# A minibinder against a PqqD family protein

The starting design was an 83-residue minibinder, modelled against an HPr-rel-A system PqqD family protein from Sphingomonadaceae.

Target: MTTPTYSTDFPQSCRTHPIDGMTLVFHRPSGTTHFLDSPVPEMLALLADRPMDAARLTAALCARLALREDEEARAVVEARLAELVGVGLVQAR

Starting design: MTEKEREIERKAEDMLEKIIRVRGVAELLGISGETPEEKFRRRKGPETQVSVSLDNEEDFELFVRILEEMLEEFKRRMRELLA

Predicted complex (target, then binder):
Amino acid sequence: MTTPTYSTDFPQSCRTHPIDGMTLVFHRPSGTTHFLDSPVPEMLALLADRPMDAARLTAALCARLALREDEEARAVVEARLAELVGVGLVQAR
Amino acid sequence: MTEKEREIERKAEDMLEKIIRVRGVAELLGISGETPEEKFRRRKGPETQVSVSLDNEEDFELFVRILEEMLEEFKRRMRELLA
């Protein structure tokens, strides 16, 4: 079984509004508004550029944020991906 | 009070409840003082704490305007207390 590839319809399907360093996102297809903080906006931006699996996303995210890439970082990214899939901002294939 | 007026009032109450929920999280995160590493490593993100359904983009725009006003008042009060 291969690992999932993740993708997003952000930002084209969304209306965004920055607030105090965080981001409000209205997802037009679902009509749901989400209140997002780092690292989620950065994850969405990376996935908007191209689809990735969790390993590649973790590497790219840690490089973008100047954070150490370790097993905990991968687990955090996977948890955030599961949450984002659950709310419909990210798709797993 | 007419049926239409009751419907408008219920919609306004529903939206206000959602705004207050988001405001509570935003205020908590604003005073938390987390480093970027701490934010990255926490087990739950903000979106798992607050996602709300709004009917349309116009409701989103109203939501944002009211939320911004509330958060600016919160920041003003905090500045006065810490002065």
């Amino acid at each position: 079984m291969t690992t999932p590839t993740y993708s997003t319809d952000f930002p084209q399907s969304c209306r965004t509004h920055p607030i105090d360093g965080m981001t409000l996102v209205f997802h037009r297809p679902s009509g749901t508004t989400h209140f997002l903080d780092s690292p989620v906006p950065e994850m969405l931006a990376l996935l908007a550029d191209r689809p990735m699996d969790a390993a590649r996303l973790t590497a790219a995210l840690c490089a973008r944020l100047a954070l150490r890439e370790d097993e905990e970082a991968r687990a955090v990214v996977e948890a955030r991906l599961a949450e984002l899939v659950g709310v419909g901002l990210v798709q797993a294939r | 009070m007419t049926e239409k007026e009751r419907e408008i009032e219920r919609k306004a109450e529903d939206m206000l409840e959602k705004i207050i929920r988001v405001r509570g999280v935003a205020e908590l995160l604003g005073i938390s003082g987390e480093t970027p590493e701490e934010k990255f490593r926490r087990r739950k993100g903000p979106e798992t704490q607050v996602s709300v359904s709004l009917d349309n983009e116009e409701d989103f725009e109203l939501f944002v305007r009211i939320l911004e006003e509330m958060l600016e008042e919160f920041k003003r009060r905090m500045r006065e207390l810490l002065a």

The binder's single strand paired with the target strand around Thr33. Its third helix set Phe40 among the target's helices, its fourth lay across the target's sheet, and its first two met target Phe35. All structures and effects described here are model predictions, untested by experiment.

## The strand and the fourth helix

Predicted binding after changing serine 51 to phenylalanine was far worse than that of the start, which remained the working design. The serine had hydrogen-bonded to target His34. The ring packed against target His34 and Val87 instead, apparently a poor exchange for a small polar group.

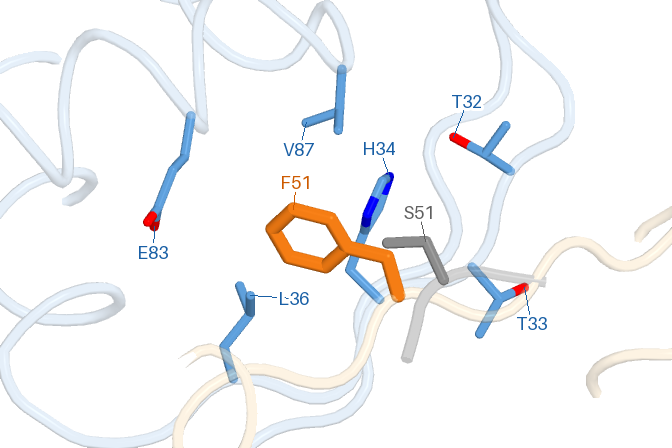
Serine 51 (gray) to phenylalanine (orange), with target residues including His34 and Val87 in blue. These views use one predicted model apiece and draw its polar contacts as dashes; the discussion ignores those that don't recur across predictions.

After leucine 29 to lysine and glutamate 57 to lysine, the binder was predicted to bind about as before. Position 29 left target Met22, and position 57 gave up salt bridges to target Arg15 and Arg28. New packing of binder Met15 and Ile19 against target Phe35 may have compensated. Neither edit was kept.

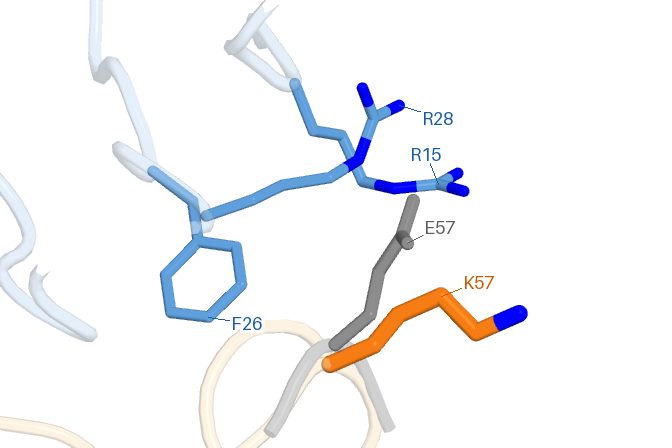
Glutamate 57 to lysine, with target Arg15, Phe26 and Arg28.

Judged against the working design, lysine 75 to methionine improved predicted binding, and it was kept. On the fourth helix, a salt bridge to target Asp20 became a packing contact. Meanwhile binder Met15, Ile19 and Arg23 took over from the second helix on target Phe35 and Met22, so the benefit may not have been local.

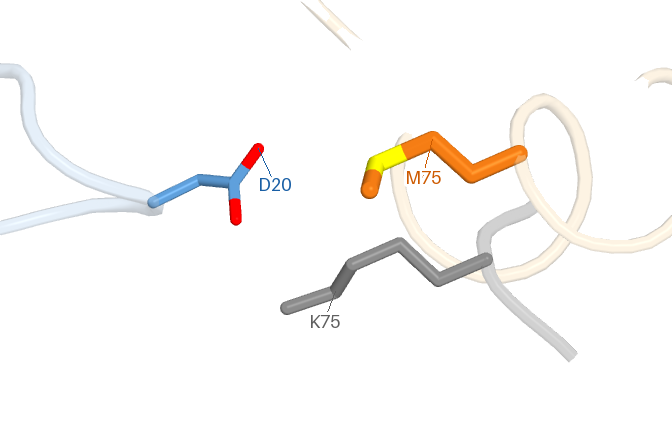
Lysine 75 to methionine, beside target Asp20.

## The third helix and its neighbours

With isoleucine 19 to histidine and arginine 41 to glutamate, the modelled interaction was disfavoured. Binder Arg41 had formed salt bridges with target Asp70 and Glu72 and a hydrogen bond to the backbone of target Arg68. Glutamate only grazed this acidic patch, while the histidine still reached target Phe35. Charge reversal seemed the likelier cause, though it was not isolated.

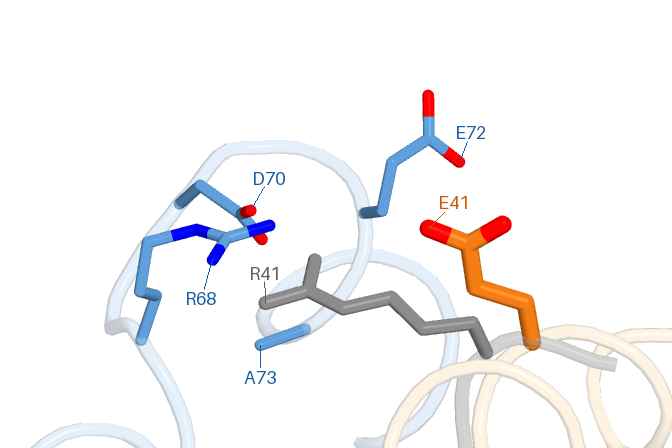
Arginine 41 to glutamate, with target Arg68, Asp70 and Glu72.

Once glutamate 27 to histidine and arginine 41 to aspartate were introduced, binding was expected to decrease. The histidine removed a negative charge from beside target Asp37, which should have been welcome, but the aspartate held no stable contact. Both mutants with an acid at position 41 were set aside.

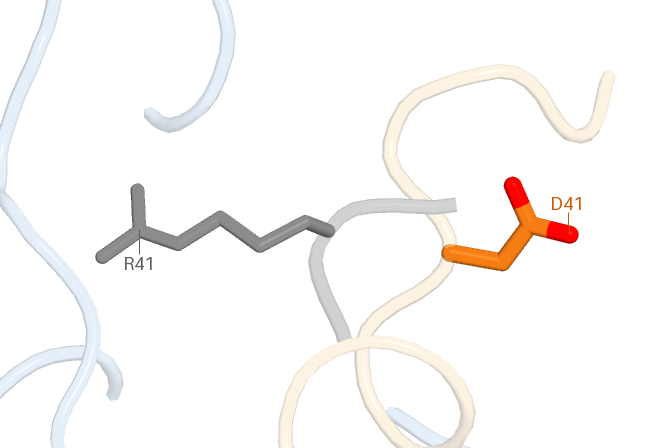
Arginine 41 to aspartate, with the old binder laid onto the new pose and no target residue near enough to draw.

## The loops flanking the strand

Computed binding after glutamine 49 to isoleucine was better than that of the working design, and the edit was carried forward. Glutamine had hydrogen-bonded to the backbone of target Glu83. Isoleucine bonded to that residue through its own backbone and nestled against it and target His34, Leu36, Leu84 and Val87. A branched hydrocarbon plausibly suited this largely nonpolar pocket.

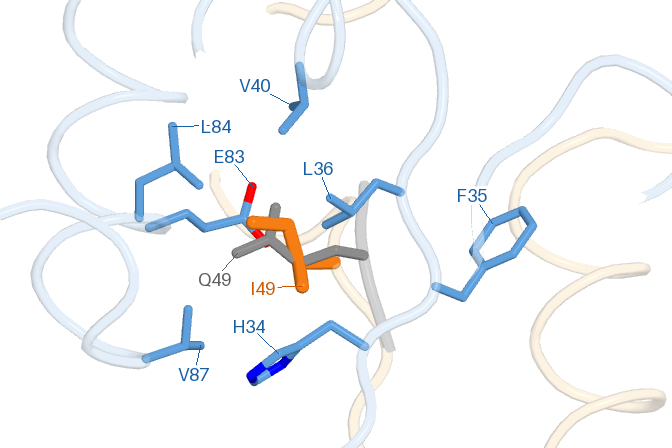
Glutamine 49 to isoleucine, among target His34, Leu36, Glu83, Leu84 and Val87.

After isoleucine 19 to glutamine and leucine 54 to histidine, the binder was predicted to bind more loosely, and both edits were dropped. Glutamine kept target Phe35 but lost Met22. Histidine preserved the backbone bond to target Gly31, touched target Phe26 and hydrogen-bonded to target Thr33. Two hydrophobic side chains had turned polar, and either could have been responsible.

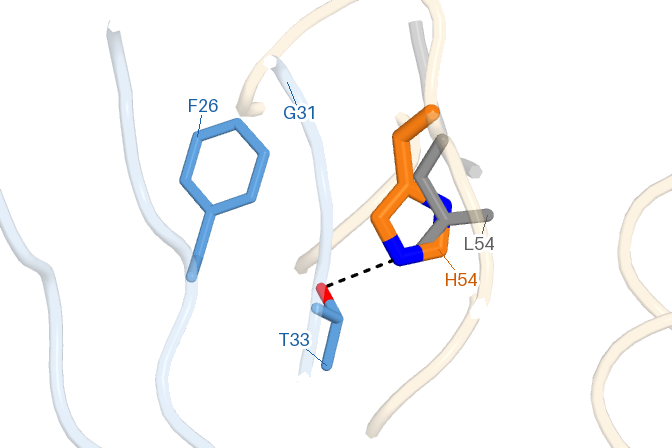
Leucine 54 to histidine, with target Phe26, Gly31 and Thr33.

Against the working design, isoleucine 49 to tyrosine with serine 51 to glutamine diminished predicted binding. Tyrosine, perhaps too large for the pocket, retained only target His34 and Val87, and glutamine lost the serine's hydrogen bond. Binder Thr48 also lost its bonds to target Arg80 and Glu83. The pair was discarded.

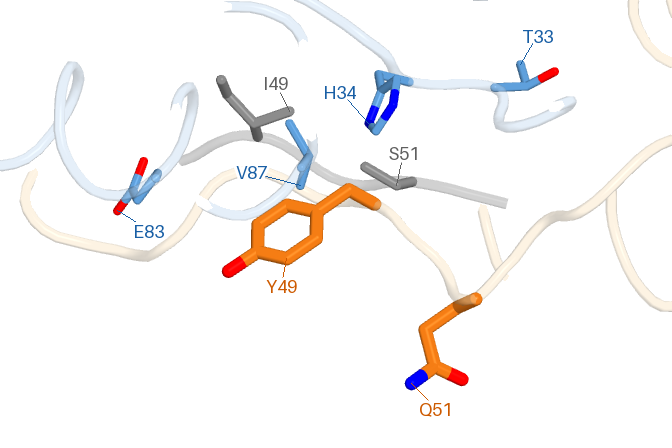
Isoleucine 49 to tyrosine and serine 51 to glutamine near target His34, Glu83 and Val87, with the old binder laid onto the new pose.

## Charges along the fourth helix

With glutamate 61 to glutamine, the modelled interaction was essentially unaffected, and glutamate stayed. The amide still lay against target Arg15 without the salt bridge, suggesting that this charge was dispensable, perhaps because binder Glu57 also paired with that arginine.

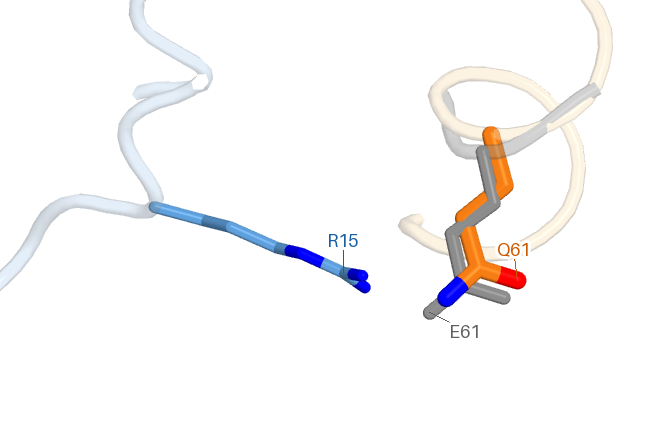
Glutamate 61 to glutamine, beside target Arg15.

On reverting methionine 75 to lysine, binding was expected to decrease, so methionine remained. The salt bridge to target Asp20 returned, and packing on target Phe35 and Met22 shifted from the binder's first helix back to its second, mirroring the earlier exchange.

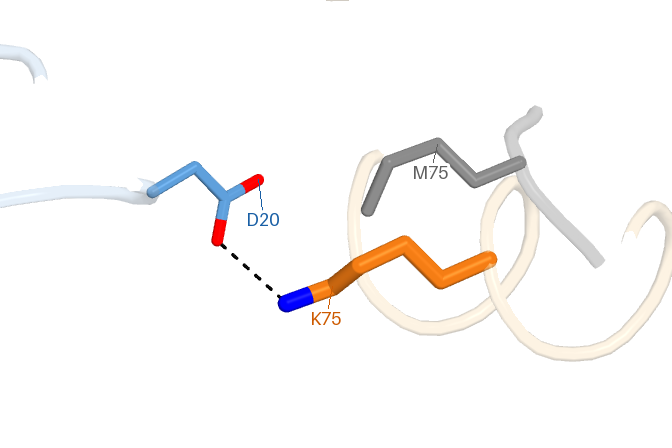
Methionine 75 to lysine, beside target Asp20.

Predicted binding after glutamate 61 to aspartate was on par with that of the working design, which stood unchanged. The shorter acid kept the salt bridge to target Arg15 but lost the packing. Position 61 could apparently spare either contact.

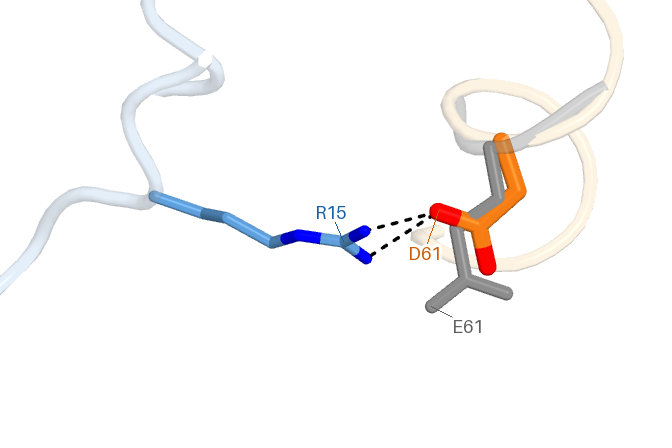
Glutamate 61 to aspartate, beside target Arg15.

## The strand and its surroundings

After serine 51 to proline, the binder was expected to bind far more loosely, and serine was retained. Proline merely brushed target Thr33 and His34, the hydrogen bond was gone, and binder Ile49 lost its backbone bond to target Glu83. Lacking both a hydroxyl and a backbone NH, proline probably disturbed the strand as well as removing its polar contact.

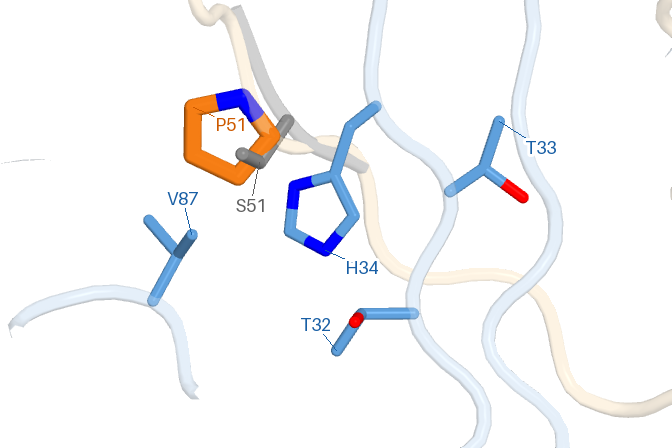
Serine 51 to proline, with target Thr33, His34 and Val87.

Judged against the working design, arginine 23 to leucine, threonine 48 to arginine and serine 53 to alanine together made no appreciable predicted difference. Leucine kept the packing on target Met22, Phe35 and Asp37, while the salt bridge to that aspartate passed from position 23 to 48. Position 53 stayed peripheral. Gains and losses may have cancelled, and the mutant was not adopted.

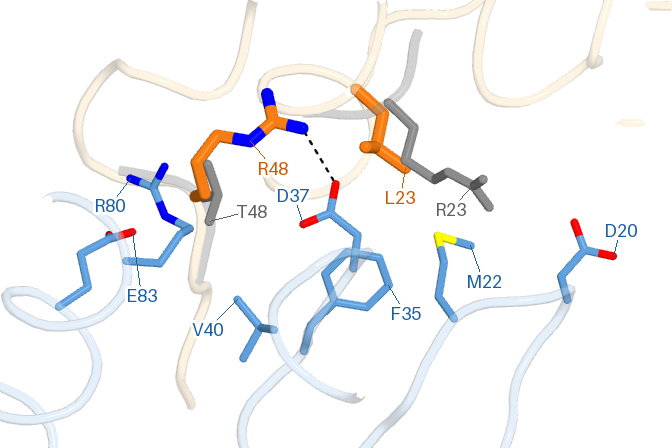
Threonine 48 to arginine and arginine 23 to leucine, with target Met22, Phe35, Asp37, Arg80 and Glu83.

With leucine 54 to asparagine, the computed interaction was about the same, and leucine stayed. Asparagine made the contacts histidine had, including the backbone bond to target Gly31. That cast suspicion on binder Gln19 in the earlier pair, without proving the case.

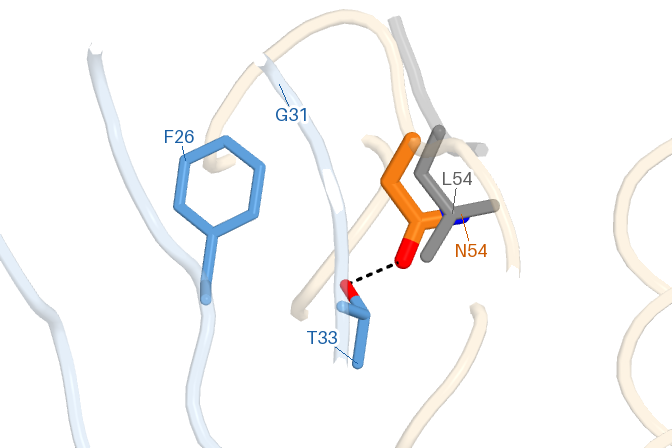
Leucine 54 to asparagine, with target Phe26, Gly31 and Thr33.

## Around the target's helices

Once proline 46 to glutamate was combined with methionine 75 to lysine, binding was expected to increase, and this mutant became the working design. Proline had scarcely reached target Arg80, whereas glutamate hydrogen-bonded to it through its own backbone. Lysine restored the bridge to target Asp20. Since lysine alone had been unfavourable in the same background, the gain pointed to position 46, perhaps through a less constrained loop.

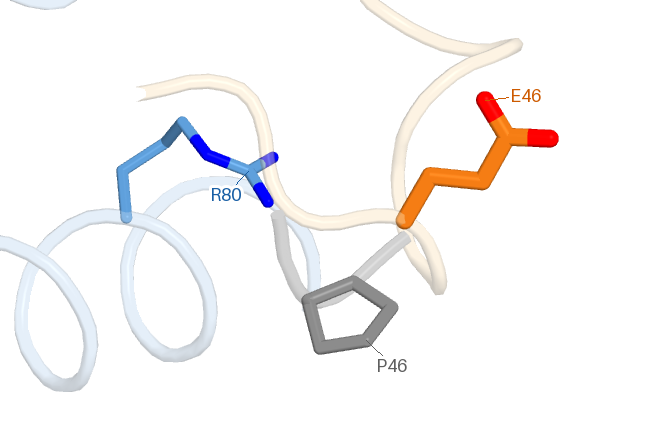
Proline 46 to glutamate, beside target Arg80.

Modelled binding after arginine 23 to leucine, glutamate 37 to aspartate and valine 52 to threonine was better than that of the working design, and all three were kept. Leucine traded a salt bridge to target Asp37 for packing on target Phe35. The binder's new aspartate kept its bridge to target Arg68 and added a hydrogen bond to that residue's backbone. Threonine paired with target Thr33 as valine had. No single edit could be credited.

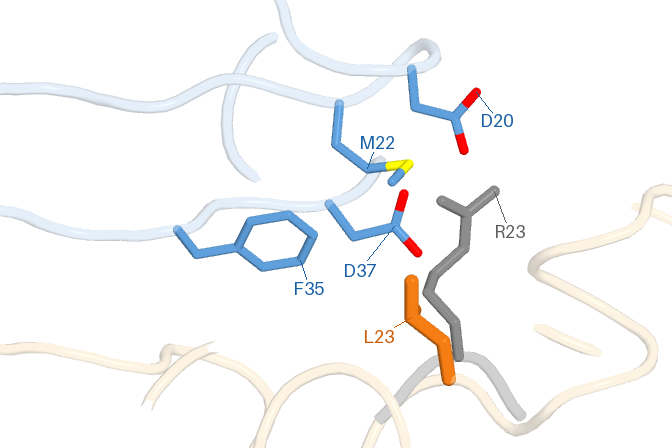
Arginine 23 to leucine, with target Met22, Phe35 and Asp37.

After phenylalanine 40 to tyrosine and isoleucine 49 to serine, the binder was predicted to bind far more loosely, and neither edit was retained. Tyrosine brought a hydroxyl into a nonpolar site and lost target Val77, while serine all but vacated the pocket lined by target Leu36, Leu84 and Val87. Both plausibly weakened hydrophobic packing, in unknown proportion.

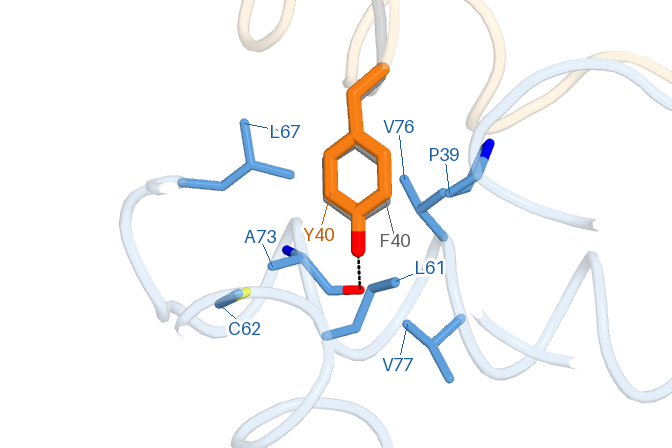
Phenylalanine 40 to tyrosine, among target Pro39, Leu67, Ala73, Val76 and Val77.

## The whole interface

The best design differed from the start by Leu23, Asp37, Glu46, Ile49 and Thr52. It was predicted to bind far better, with a confidently modelled interface.

Final design: MTEKEREIERKAEDMLEKIIRVLGVAELLGISGETPDEKFRRRKGEETIVSTSLDNEEDFELFVRILEEMLEEFKRRMRELLA

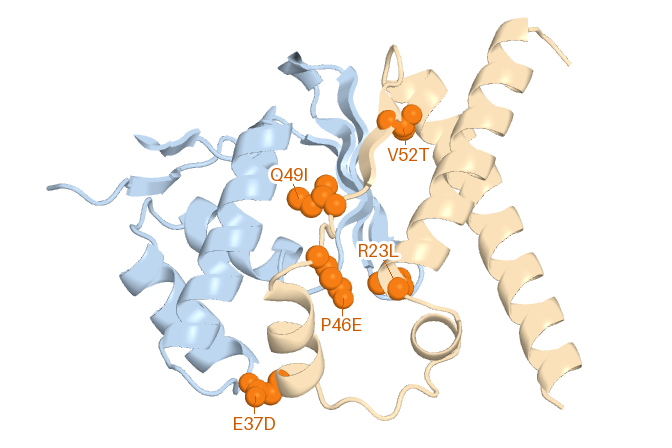
The final complex, with the target pale blue, the binder pale orange and side chains that differ from the start as orange spheres.

The predictions favoured a binder whose strand paired with target Gly31, Thr33 and Phe35, with a small hydrogen-bonding serine at 51 and a branched hydrophobe at 49. Around that core, the best design placed Phe40 against the target's helices, Phe60 on its sheet, and nonpolar residues at 15, 19 and 23 over target Phe35, though these were not varied singly. The models also favoured arginine at 41, facing target Asp70 and Glu72, and a loop backbone at 46 able to reach target Arg80.

Binder positions 54 and 61 tolerated the single edits tried, and lysine at 75 was unfavourable alone but acceptable alongside Glu46. The predictions argued against bulk or proline at 51 and, from combined edits, against acids at 41, polar residues at 19, tyrosine at 40, and tyrosine or serine at 49.